# Side-chain replacements in a nanobody against UPF0102 protein A2Y75_05865

The target is UPF0102 protein A2Y75_05865, from Actinomycetota.

Target sequence: MRNMGLRQIGIAGEDKACRFLRWHGYHILERNYRSPFGELDIIASRGKWLVFCEVKARSSGERDMALAAVDGTRQQRMARAASHYLSAKGNNEKDCRFDVIALLKDGAKWRIEHVKDAFEVSQS

Starting nanobody, numbered sequentially rather than by an antibody scheme: EVQLVESGGGLVQPGRSLTLSCAASGFTFSIFDMGWYRQAPGKQRELVAAILLDFIFYADSVKGRFTISRDNAKNSIYLQMNSLRPEDTALYYCAAIYIGTIRQYWGQGTQVTVSS

In silico complex, binder last:
Amino acid sequence: MRNMGLRQIGIAGEDKACRFLRWHGYHILERNYRSPFGELDIIASRGKWLVFCEVKARSSGERDMALAAVDGTRQQRMARAASHYLSAKGNNEKDCRFDVIALLKDGAKWRIEHVKDAFEVSQS
Amino acid sequence: EVQLVESGGGLVQPGRSLTLSCAASGFTFSIFDMGWYRQAPGKQRELVAAILLDFIFYADSVKGRFTISRDNAKNSIYLQMNSLRPEDTALYYCAAIYIGTIRQYWGQGTQVTVSS
């Protein structure tokens, strides 16, 4: 049995994040980018930055930086997808950054937190 | 045709308040995201606040001091600016973006000057 509510909530969350980013001057390059080893919710650019975004949505009760946390397994999948995207482009002159767009429902309204540089890719 | 008309700007002293208004016409108001940008001399235009259907966001520099609101019956948005600072001095633009597109519409701007 399919859970249409959860998929609808996820799609609506990514749309909100894209609208937020556009209002902040980002150009949306990709949504739901998939590679053999990982995926990225949003790829966007602004100025010298190429940004790989994770969108997280939470119901009320959770606040602050805890919303932005991305576990190590998810970080690795995002990093692999970013590498795949960069390899496909072949020529990237922008500085790369991993961000989180955290959406928290606050009563009847949503609050959005943009956590820039939310994690660094491990090099070891 | 799409028109956005700002009003409410002026010269004020630091710590004072102003309310900006933007009246919209020429489109179905309820399907547009609305917001305010500002541009200080010699600087790039920056987002101040935006009000979408079910969420609002603010630039970090104005959180807690500015409040955006929307009145669909009057096809208007407002920006209540409290605790004004000299760095808030700028030309303030009302903007509208059709949901799901990058097409933007702009007003002519209203000047806010905060000077001691």
């Amino acid at each position: 049995m399919r859970n249409m509510g959860l998929r609808q909530i996820g799609i609506a969350g990514e749309d909100k994040a894209c609208r937020f980013l556009r209002w902040h001057g980002y150009h949306i390059l990709e949504r739901n980018y998939r590679s053999p080893f990982g995926e990225l919710d949003i790829i966007a650019s602004r100025g010298k930055w190429l940004v790989f975004c994770e969108v997280k949505a939470r119901s009320s009760g959770e606040r602050d930086m805890a919303l932005a946390a991305v576990d190590g397994t998810r970080q690795q999948r995002m990093a692999r997808a970013a590498s795949h995207y960069l390899s496909a482009k072949g020529n990237n002159e922008k500085d790369c950054r991993f961000d989180v767009i955290a959406l928290l429902k606050d009563g009847a309204k949503w609050r959005i937190e943009h956590v820039k540089d939310a994690f660094e890719v491990s090099q070891s | 045709e799409v028109q956005l008309v700002e009003s409410g700007g002026g010269l004020v002293q630091p710590g004072r308040s102003l309310t900006l208004s933007c009246a919209a016409s020429g489109f179905t108001f309820s399907i547009f995201d609305m917001g305010w940008y500002r541009q200080a001399p010699g600087k790039q235009r920056e987002l101040v606040a935006a009000i979408l259907l079910d969420f609002i966001f603010y630039a970090d520099s104005v959180k807690g001091r500015f409040t955006i609101s929307r009145d669909n019956a009057k096809n208007s948005i407002y920006l209540q600016m409290n605790s004004l600072r000299p760095e808030d001095t700028a030309l303030y633009y009302c903007a509208a973006i059709y949901i799901g597109t990058i097409r933007q519409y702009w007003g002519q701007g209203t000047q806010v000057t905060v000077s001691s």

All structures and changes in binding described here are computed predictions, not measurements.

## Round 1: F55L

With F55L, predicted affinity for the target rises sharply over that of the starting design. In the binder's CDR2, Phe55 lies against target Lys16, Trp110 and Ile112, where a helix meets a strand. Leucine keeps these partners and adds Arg111. Binder Asp54 also gains a hydrogen bond to target Trp110, and binder Ile99 reaches target Arg19. The smaller, still hydrophobic side chain may let the loop sit better against the strand. This variant becomes the template, the best design so far, on which further replacements are made.

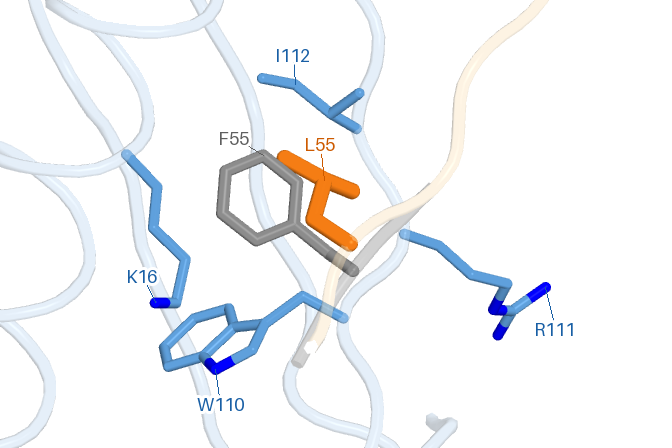
F55L, with the old side chain in gray, the new one in orange, and target Lys16, Trp110, Arg111 and Ile112 in blue. Here and below, any dashes link polar atoms that lie close in one sampled model; only those that persist from model to model count as bonds in the text.

## Round 2: F57L and I102N

With F57L and I102N in place, the binder roughly matches the template in predicted binding. Phe57 in CDR2 covers target Phe20, Trp23 and His24, whereas leucine reaches only Phe20, and binder Leu52 takes up contact with Trp23. In CDR3, Ile102 only grazes target Arg22, while asparagine hydrogen-bonds to Arg22 and His27. Losses and gains may cancel, or both may be small. Neither replacement is kept.

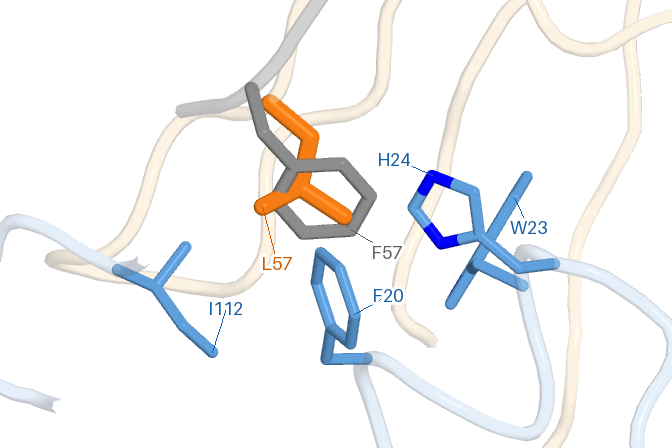
F57L beside target Phe20, Trp23, His24 and Ile112.

## Round 3: D33F and L52I

For D33F with L52I, modelled binding deteriorates greatly relative to the template. Asp33 in CDR1 ordinarily forms a salt bridge with target Arg19 and touches Trp23, while binder Leu52 rests against the same arginine. The variant cannot be placed reliably on the target, so its contacts are unknown. Loss of the charge pair is a plausible cause, although the branching of Ile52 could also matter. The template stands.

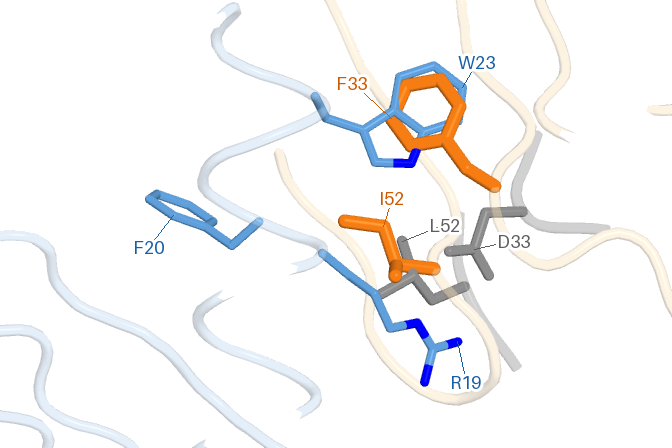
L52I and D33F, laid onto the earlier design's pose, near target Arg19, Phe20 and Trp23.

## Round 4: L53D and I102W

The binder bearing L53D and I102W is predicted to hold the target better than the template does. Leu53 in CDR2 brushes target Arg19, and the aspartate has no persistent partner in this model. Binder Trp102 spreads over target Cys18, Arg19 and Arg22, with a backbone hydrogen bond to Arg22. The broader contact may help, as may an extra negative charge near a basic helix, but the pair does not separate these effects. Both replacements enter the template.

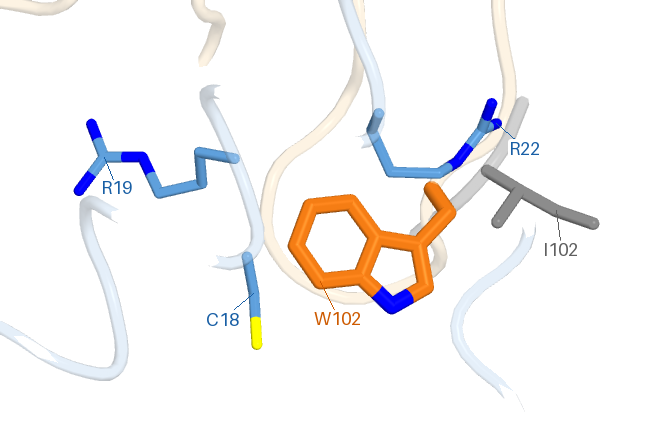
I102W beside target Cys18, Arg19 and Arg22.

## Round 5: I97N and W102N

I97N and W102N together are expected to leave binding about as it is. In CDR3, Asn97 lies against target Trp23 as isoleucine does. Binder Asn102 gives up target Cys18 and Arg19 but still touches and hydrogen-bonds to Arg22. These positions appear to tolerate polar side chains. The template is unchanged.

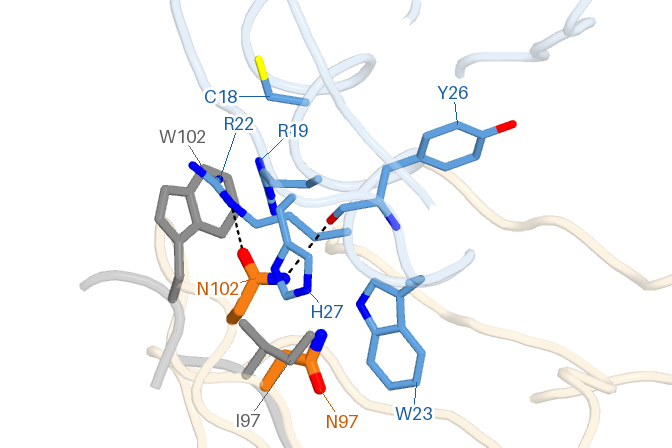
W102N and I97N near target Cys18, Arg19, Arg22 and Trp23.

## Round 6: G35F and L52E

Computed binding by the G35F and L52E variant trails far behind that of the template. Gly35 in CDR1 makes only glancing contact with target Trp23, and binder Leu52 leans on target Arg19. No dependable arrangement emerges for the variant. A phenyl ring may not fit where glycine sits, and glutamate may be poorly accommodated near the target's tryptophan, even with an arginine close by. Both are discarded.

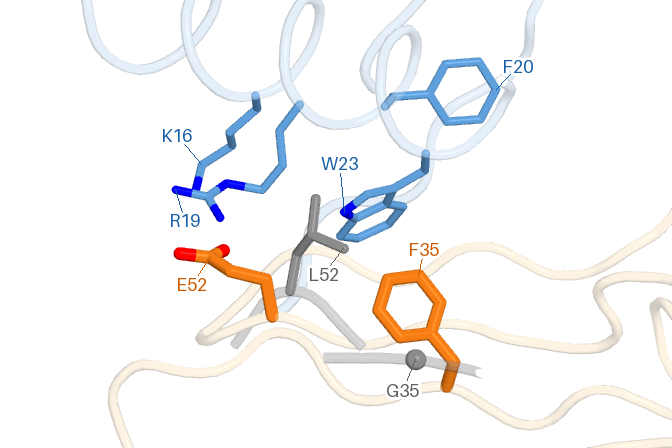
L52E and G35F near target Lys16, Arg19, Phe20 and Trp23.

## Round 7: L52Y and I97L

With L52Y and I97L, predicted affinity falls steeply. Binder Tyr52 keeps target Arg19 and adds Trp23, while binder Leu97 keeps Trp23 and adds Arg22. Elsewhere, binder Phe57 loses target Trp23, and binder Leu55 loses target Arg111. One reading is that the bulky tyrosine gains its contact by displacing its CDR2 neighbours, though this round does not isolate it. The template is retained.

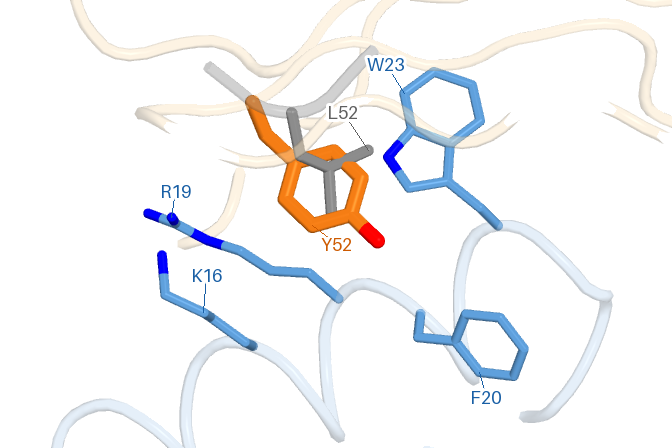
L52Y among target Lys16, Arg19, Phe20 and Trp23.

## Round 8: L55F and Q104P

With L55F and Q104P in place, the binder is predicted to underperform the template by a wide margin. The restored Phe55 touches target Leu103 instead of Arg111, and binder Asp54 loses a hydrogen bond and its packing with target Trp110. In CDR3, proline removes the light contact of Gln104 with target Arg22. The result mirrors round 1, suggesting that phenylalanine unsettles its neighbour, though proline may add a cost. Neither is carried forward.

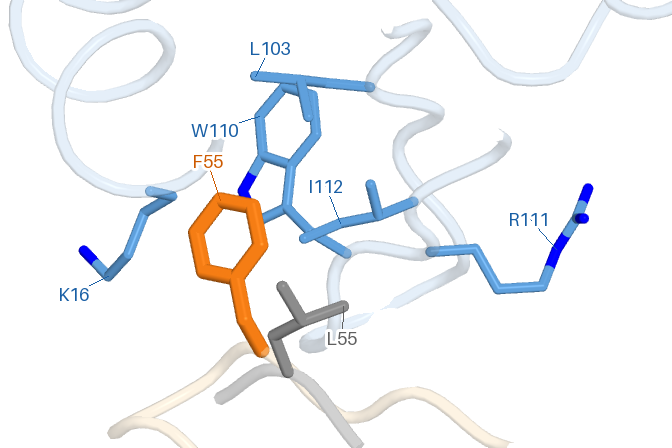
L55F beside target Lys16, Leu103, Trp110, Arg111 and Ile112.

## Round 9: L55S and A95L

For L55S with A95L, computed binding deteriorates severely. Binder Ser55 hydrogen-bonds to target Lys16 and keeps Trp110 and Ile112 but not Arg111. Binder Asp54 again loses packing and a hydrogen bond with target Trp110. In CDR3, Leu95 meets target Trp23 as alanine does. Serine may be too small and polar to seat the loop, or leucine may crowd Trp23. The template stays.

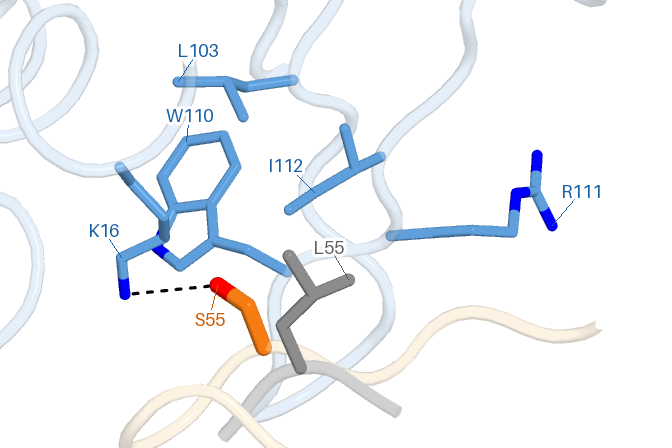
L55S beside target Lys16, Trp110, Arg111 and Ile112.

## Round 10: L55K and F57M

The binder bearing L55K and F57M is expected to hold the target far less well than the template does. Binder Leu55 and Phe57 ordinarily cover a largely hydrophobic surface that includes target Trp110, Ile112 and Phe20. The variant's position is too uncertain to assign contacts. Lysine would bring positive charge to this surface next to target Lys16, a likely liability, while methionine's share is unknown. Both are set aside.

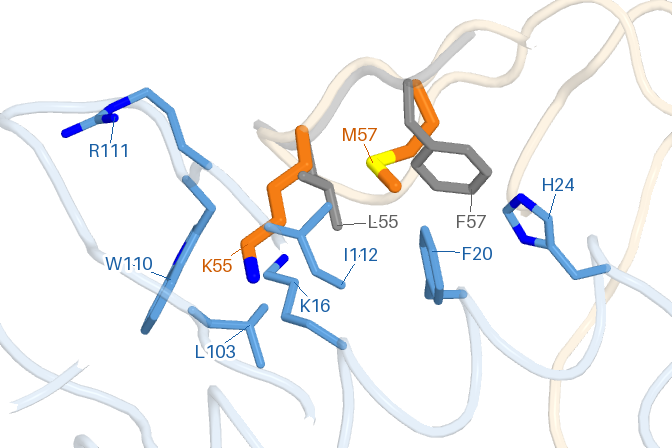
F57M and L55K, laid onto the earlier design's pose, near target Lys16, Phe20, His24, Trp110 and Ile112.

## Round 11: W102N

W102N alone is expected to leave binding essentially unchanged. Binder Asn102 trades the indole's packing along target Cys18, Arg19 and Arg22 for hydrogen bonds to Arg22 and His27. Binder Leu52 gains target Trp23, and binder Leu55 loses target Arg111. The large ring therefore seems dispensable when polar contacts take its place, which cautions against crediting it alone for round 4. The template keeps Trp102.

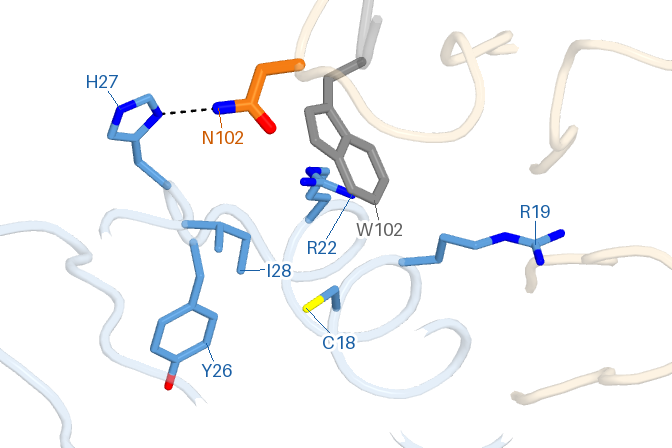
W102N beside target Cys18, Arg19, Arg22 and His27.

## Round 12: F57Y and W102D

Modelled binding by the F57Y and W102D variant resembles that of the template. Binder Tyr57 keeps target Phe20 and His24 and hydrogen-bonds to the histidine, while contact with Trp23 passes to binder Leu52. Binder Asp102 forms a salt bridge with target Arg22 and a hydrogen bond to His27, and binder Asp53 pairs with target Lys16. These polar contacts may only repay the cost of shedding water. The template remains as it is.

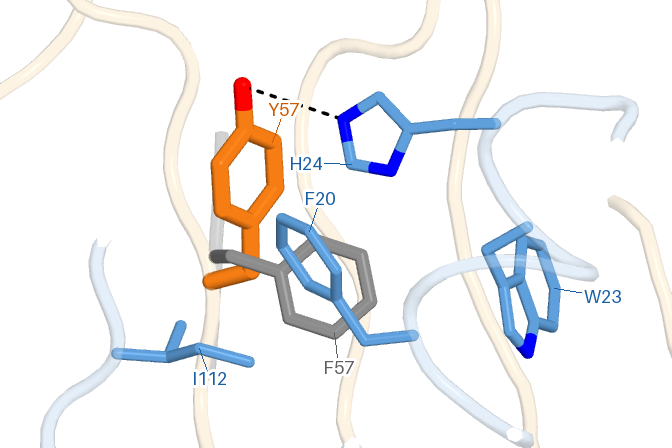
F57Y beside target Phe20, Trp23, His24 and Ile112.

## Round 13: D33P and F57W

With D33P and F57W, affinity is predicted to drop greatly. Proline removes the binder carboxylate that pairs with target Arg19 and constrains the CDR1 backbone. Tryptophan puts a larger ring where binder Phe57 meets target Phe20, Trp23 and His24. The model yields no trustworthy complex, and either replacement could be responsible. Neither is adopted.

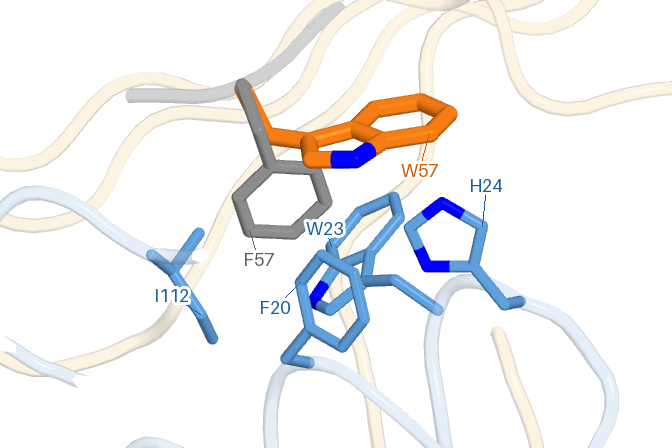
F57W, laid onto the earlier design's pose, near target Phe20, Trp23, His24 and Ile112.

## Round 14: D54K and F57E

With D54K and F57E in place, the binder falls far short of the template in predicted binding. Binder Asp54 forms a salt bridge with target Lys16 and hydrogen-bonds to Trp110, including backbone to backbone. Lysine holds no lasting contact, plausibly because like charges repel, and binder Leu55 also loses Lys16. Binder Glu57 keeps target Phe20 and His24, hydrogen-bonding to the latter, but leaves Trp23. New contacts from binder Leu52, Trp102 and Gln104 do not compensate, and the template stands.

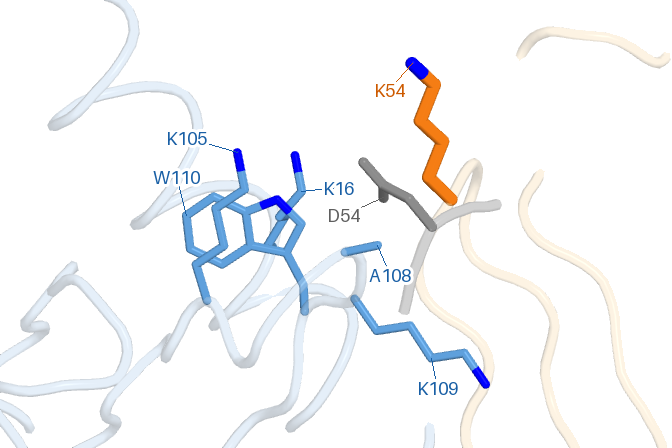
D54K among target Lys16, Lys105, Lys109 and Trp110.

## Round 15: D33V

For D33V alone, computed binding deteriorates sharply. Valine is close to aspartate in size but cannot form the salt bridge with target Arg19, and the variant settles into no convincing position. This replacement isolates the importance of binder Asp33, probably through its charge, and its loss could suffice to explain rounds 3 and 13. The template keeps the aspartate.

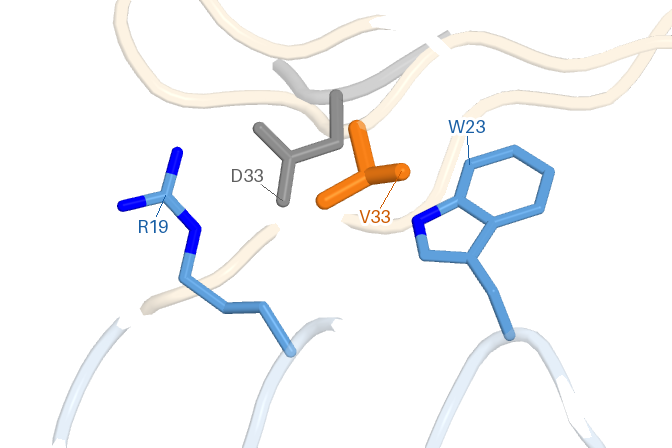
D33V, laid onto the earlier design's pose, near target Arg19 and Trp23.

## Round 16: F57L and T101S

The binder bearing F57L and T101S is predicted to hold the target better than the template does. Binder Leu57 retains target Phe20 and gives up Trp23 and His24, while CDR3 position 101 has no stable contact before or after. Binder Leu52 now reaches target Trp23, binder Trp102 reaches target Ile28, and binder Gln104 hydrogen-bonds to target Arg22. These gains also appear in round 14, so the contacts do not fully explain the result. F57L brings no net benefit in the pairing of round 2, and neither replacement can take sole credit. Both enter the template.

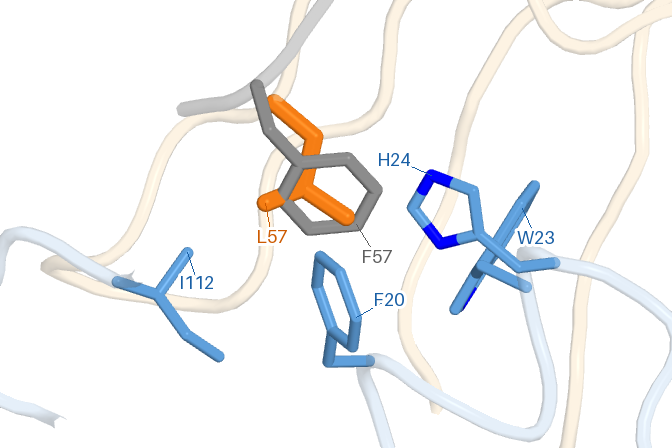
F57L near target Phe20, Trp23, His24 and Ile112.

## Round 17: D54Y and L57Y

D54Y and L57Y are expected to weaken binding greatly. Binder Tyr54 preserves the backbone pairing with target Trp110, hydrogen-bonds to the backbone of Lys16 and reaches Arg19, but forfeits the template's salt bridges to Lys16 and Lys105. Binder Leu55 shifts from target Lys16 and Trp110 to Phe20, and binder Tyr57 touches His24 instead of Phe20. Since Tyr57 is tolerated in round 12, the lost aspartate is the likelier cause. Both are discarded.

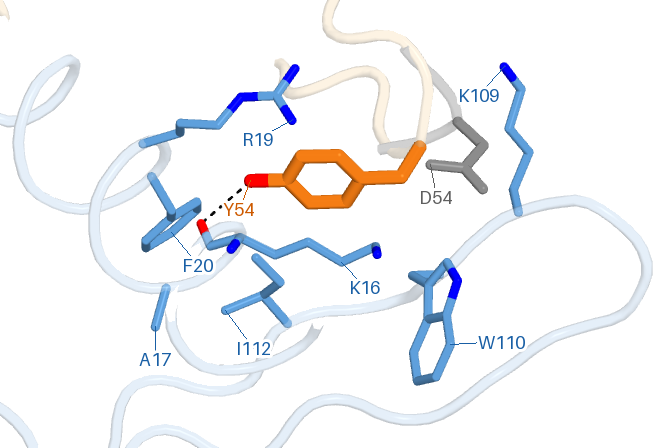
D54Y among target Lys16, Arg19, Phe20 and Trp110.

## Round 18: I97L and W102N

Predicted binding by the I97L and W102N variant is close to that of the template. Binder Leu97 preserves contact with target Arg22 and Trp23. Binder Asn102 replaces the indole's contacts with a hydrogen bond to target His27, and binder Gln104 loses its bond to target Arg22. The tolerance of Leu97 here points to Tyr52 as the main liability in round 7. The template is unchanged.

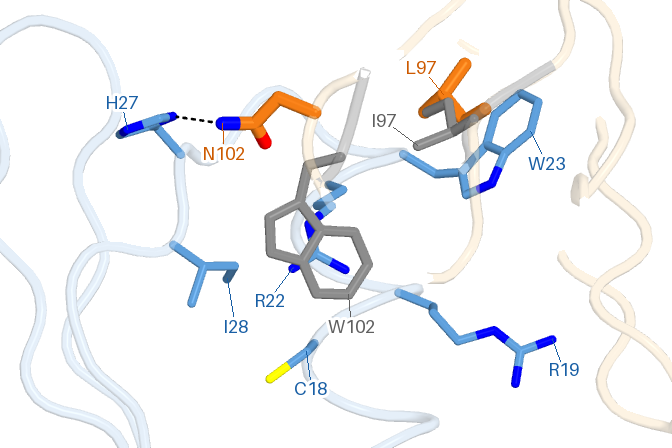
W102N and I97L near target Arg19, Arg22, Trp23, His27 and Ile28.

## What the predictions favor

The best design overall is that of round 16, carrying L53D, F55L, F57L, T101S and I102W. Its interface is modelled with confidence, and its predicted binding is far better than that of the start.

Final sequence: EVQLVESGGGLVQPGRSLTLSCAASGFTFSIFDMGWYRQAPGKQRELVAAILDDLILYADSVKGRFTISRDNAKNSIYLQMNSLRPEDTALYYCAAIYIGSWRQYWGQGTQVTVSS

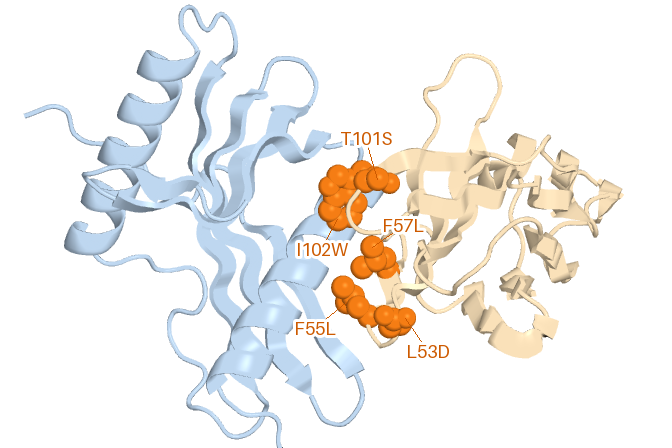
The final complex, with the target in pale blue, the binder in pale orange, and side chains that differ from the start as orange spheres.

The predictions favor acidic side chains facing the target's basic residues. Binder Asp33 pairs with target Arg19, and binder Asp54 pairs with target Lys16 and Lys105 while hydrogen-bonding to Trp110. Every variant lacking either aspartate fares far worse. Binder Asp53 also pairs with Arg19 in the final model, although its contribution is never isolated.

Around the target's aromatic residues, the predictions favor hydrophobic side chains of modest size. Leucine at binder position 55 is the clearest case, and leucine also suits positions 52 and 57. Target Trp23 is surrounded by binder Asp33, Tyr37, Leu47, Ala50, Leu52, Ala95 and Ile97. Binder positions 97 and 102 are permissive: the first accepts isoleucine, leucine or asparagine, and the second tryptophan, asparagine or aspartate.

The predictions argue against removing Asp33 or Asp54 from the binder, or placing phenylalanine at position 55. With less certainty, because the replacements come in pairs, they also disfavor polar or charged side chains at 55, departures from leucine at 52, and added bulk at 35 or 95.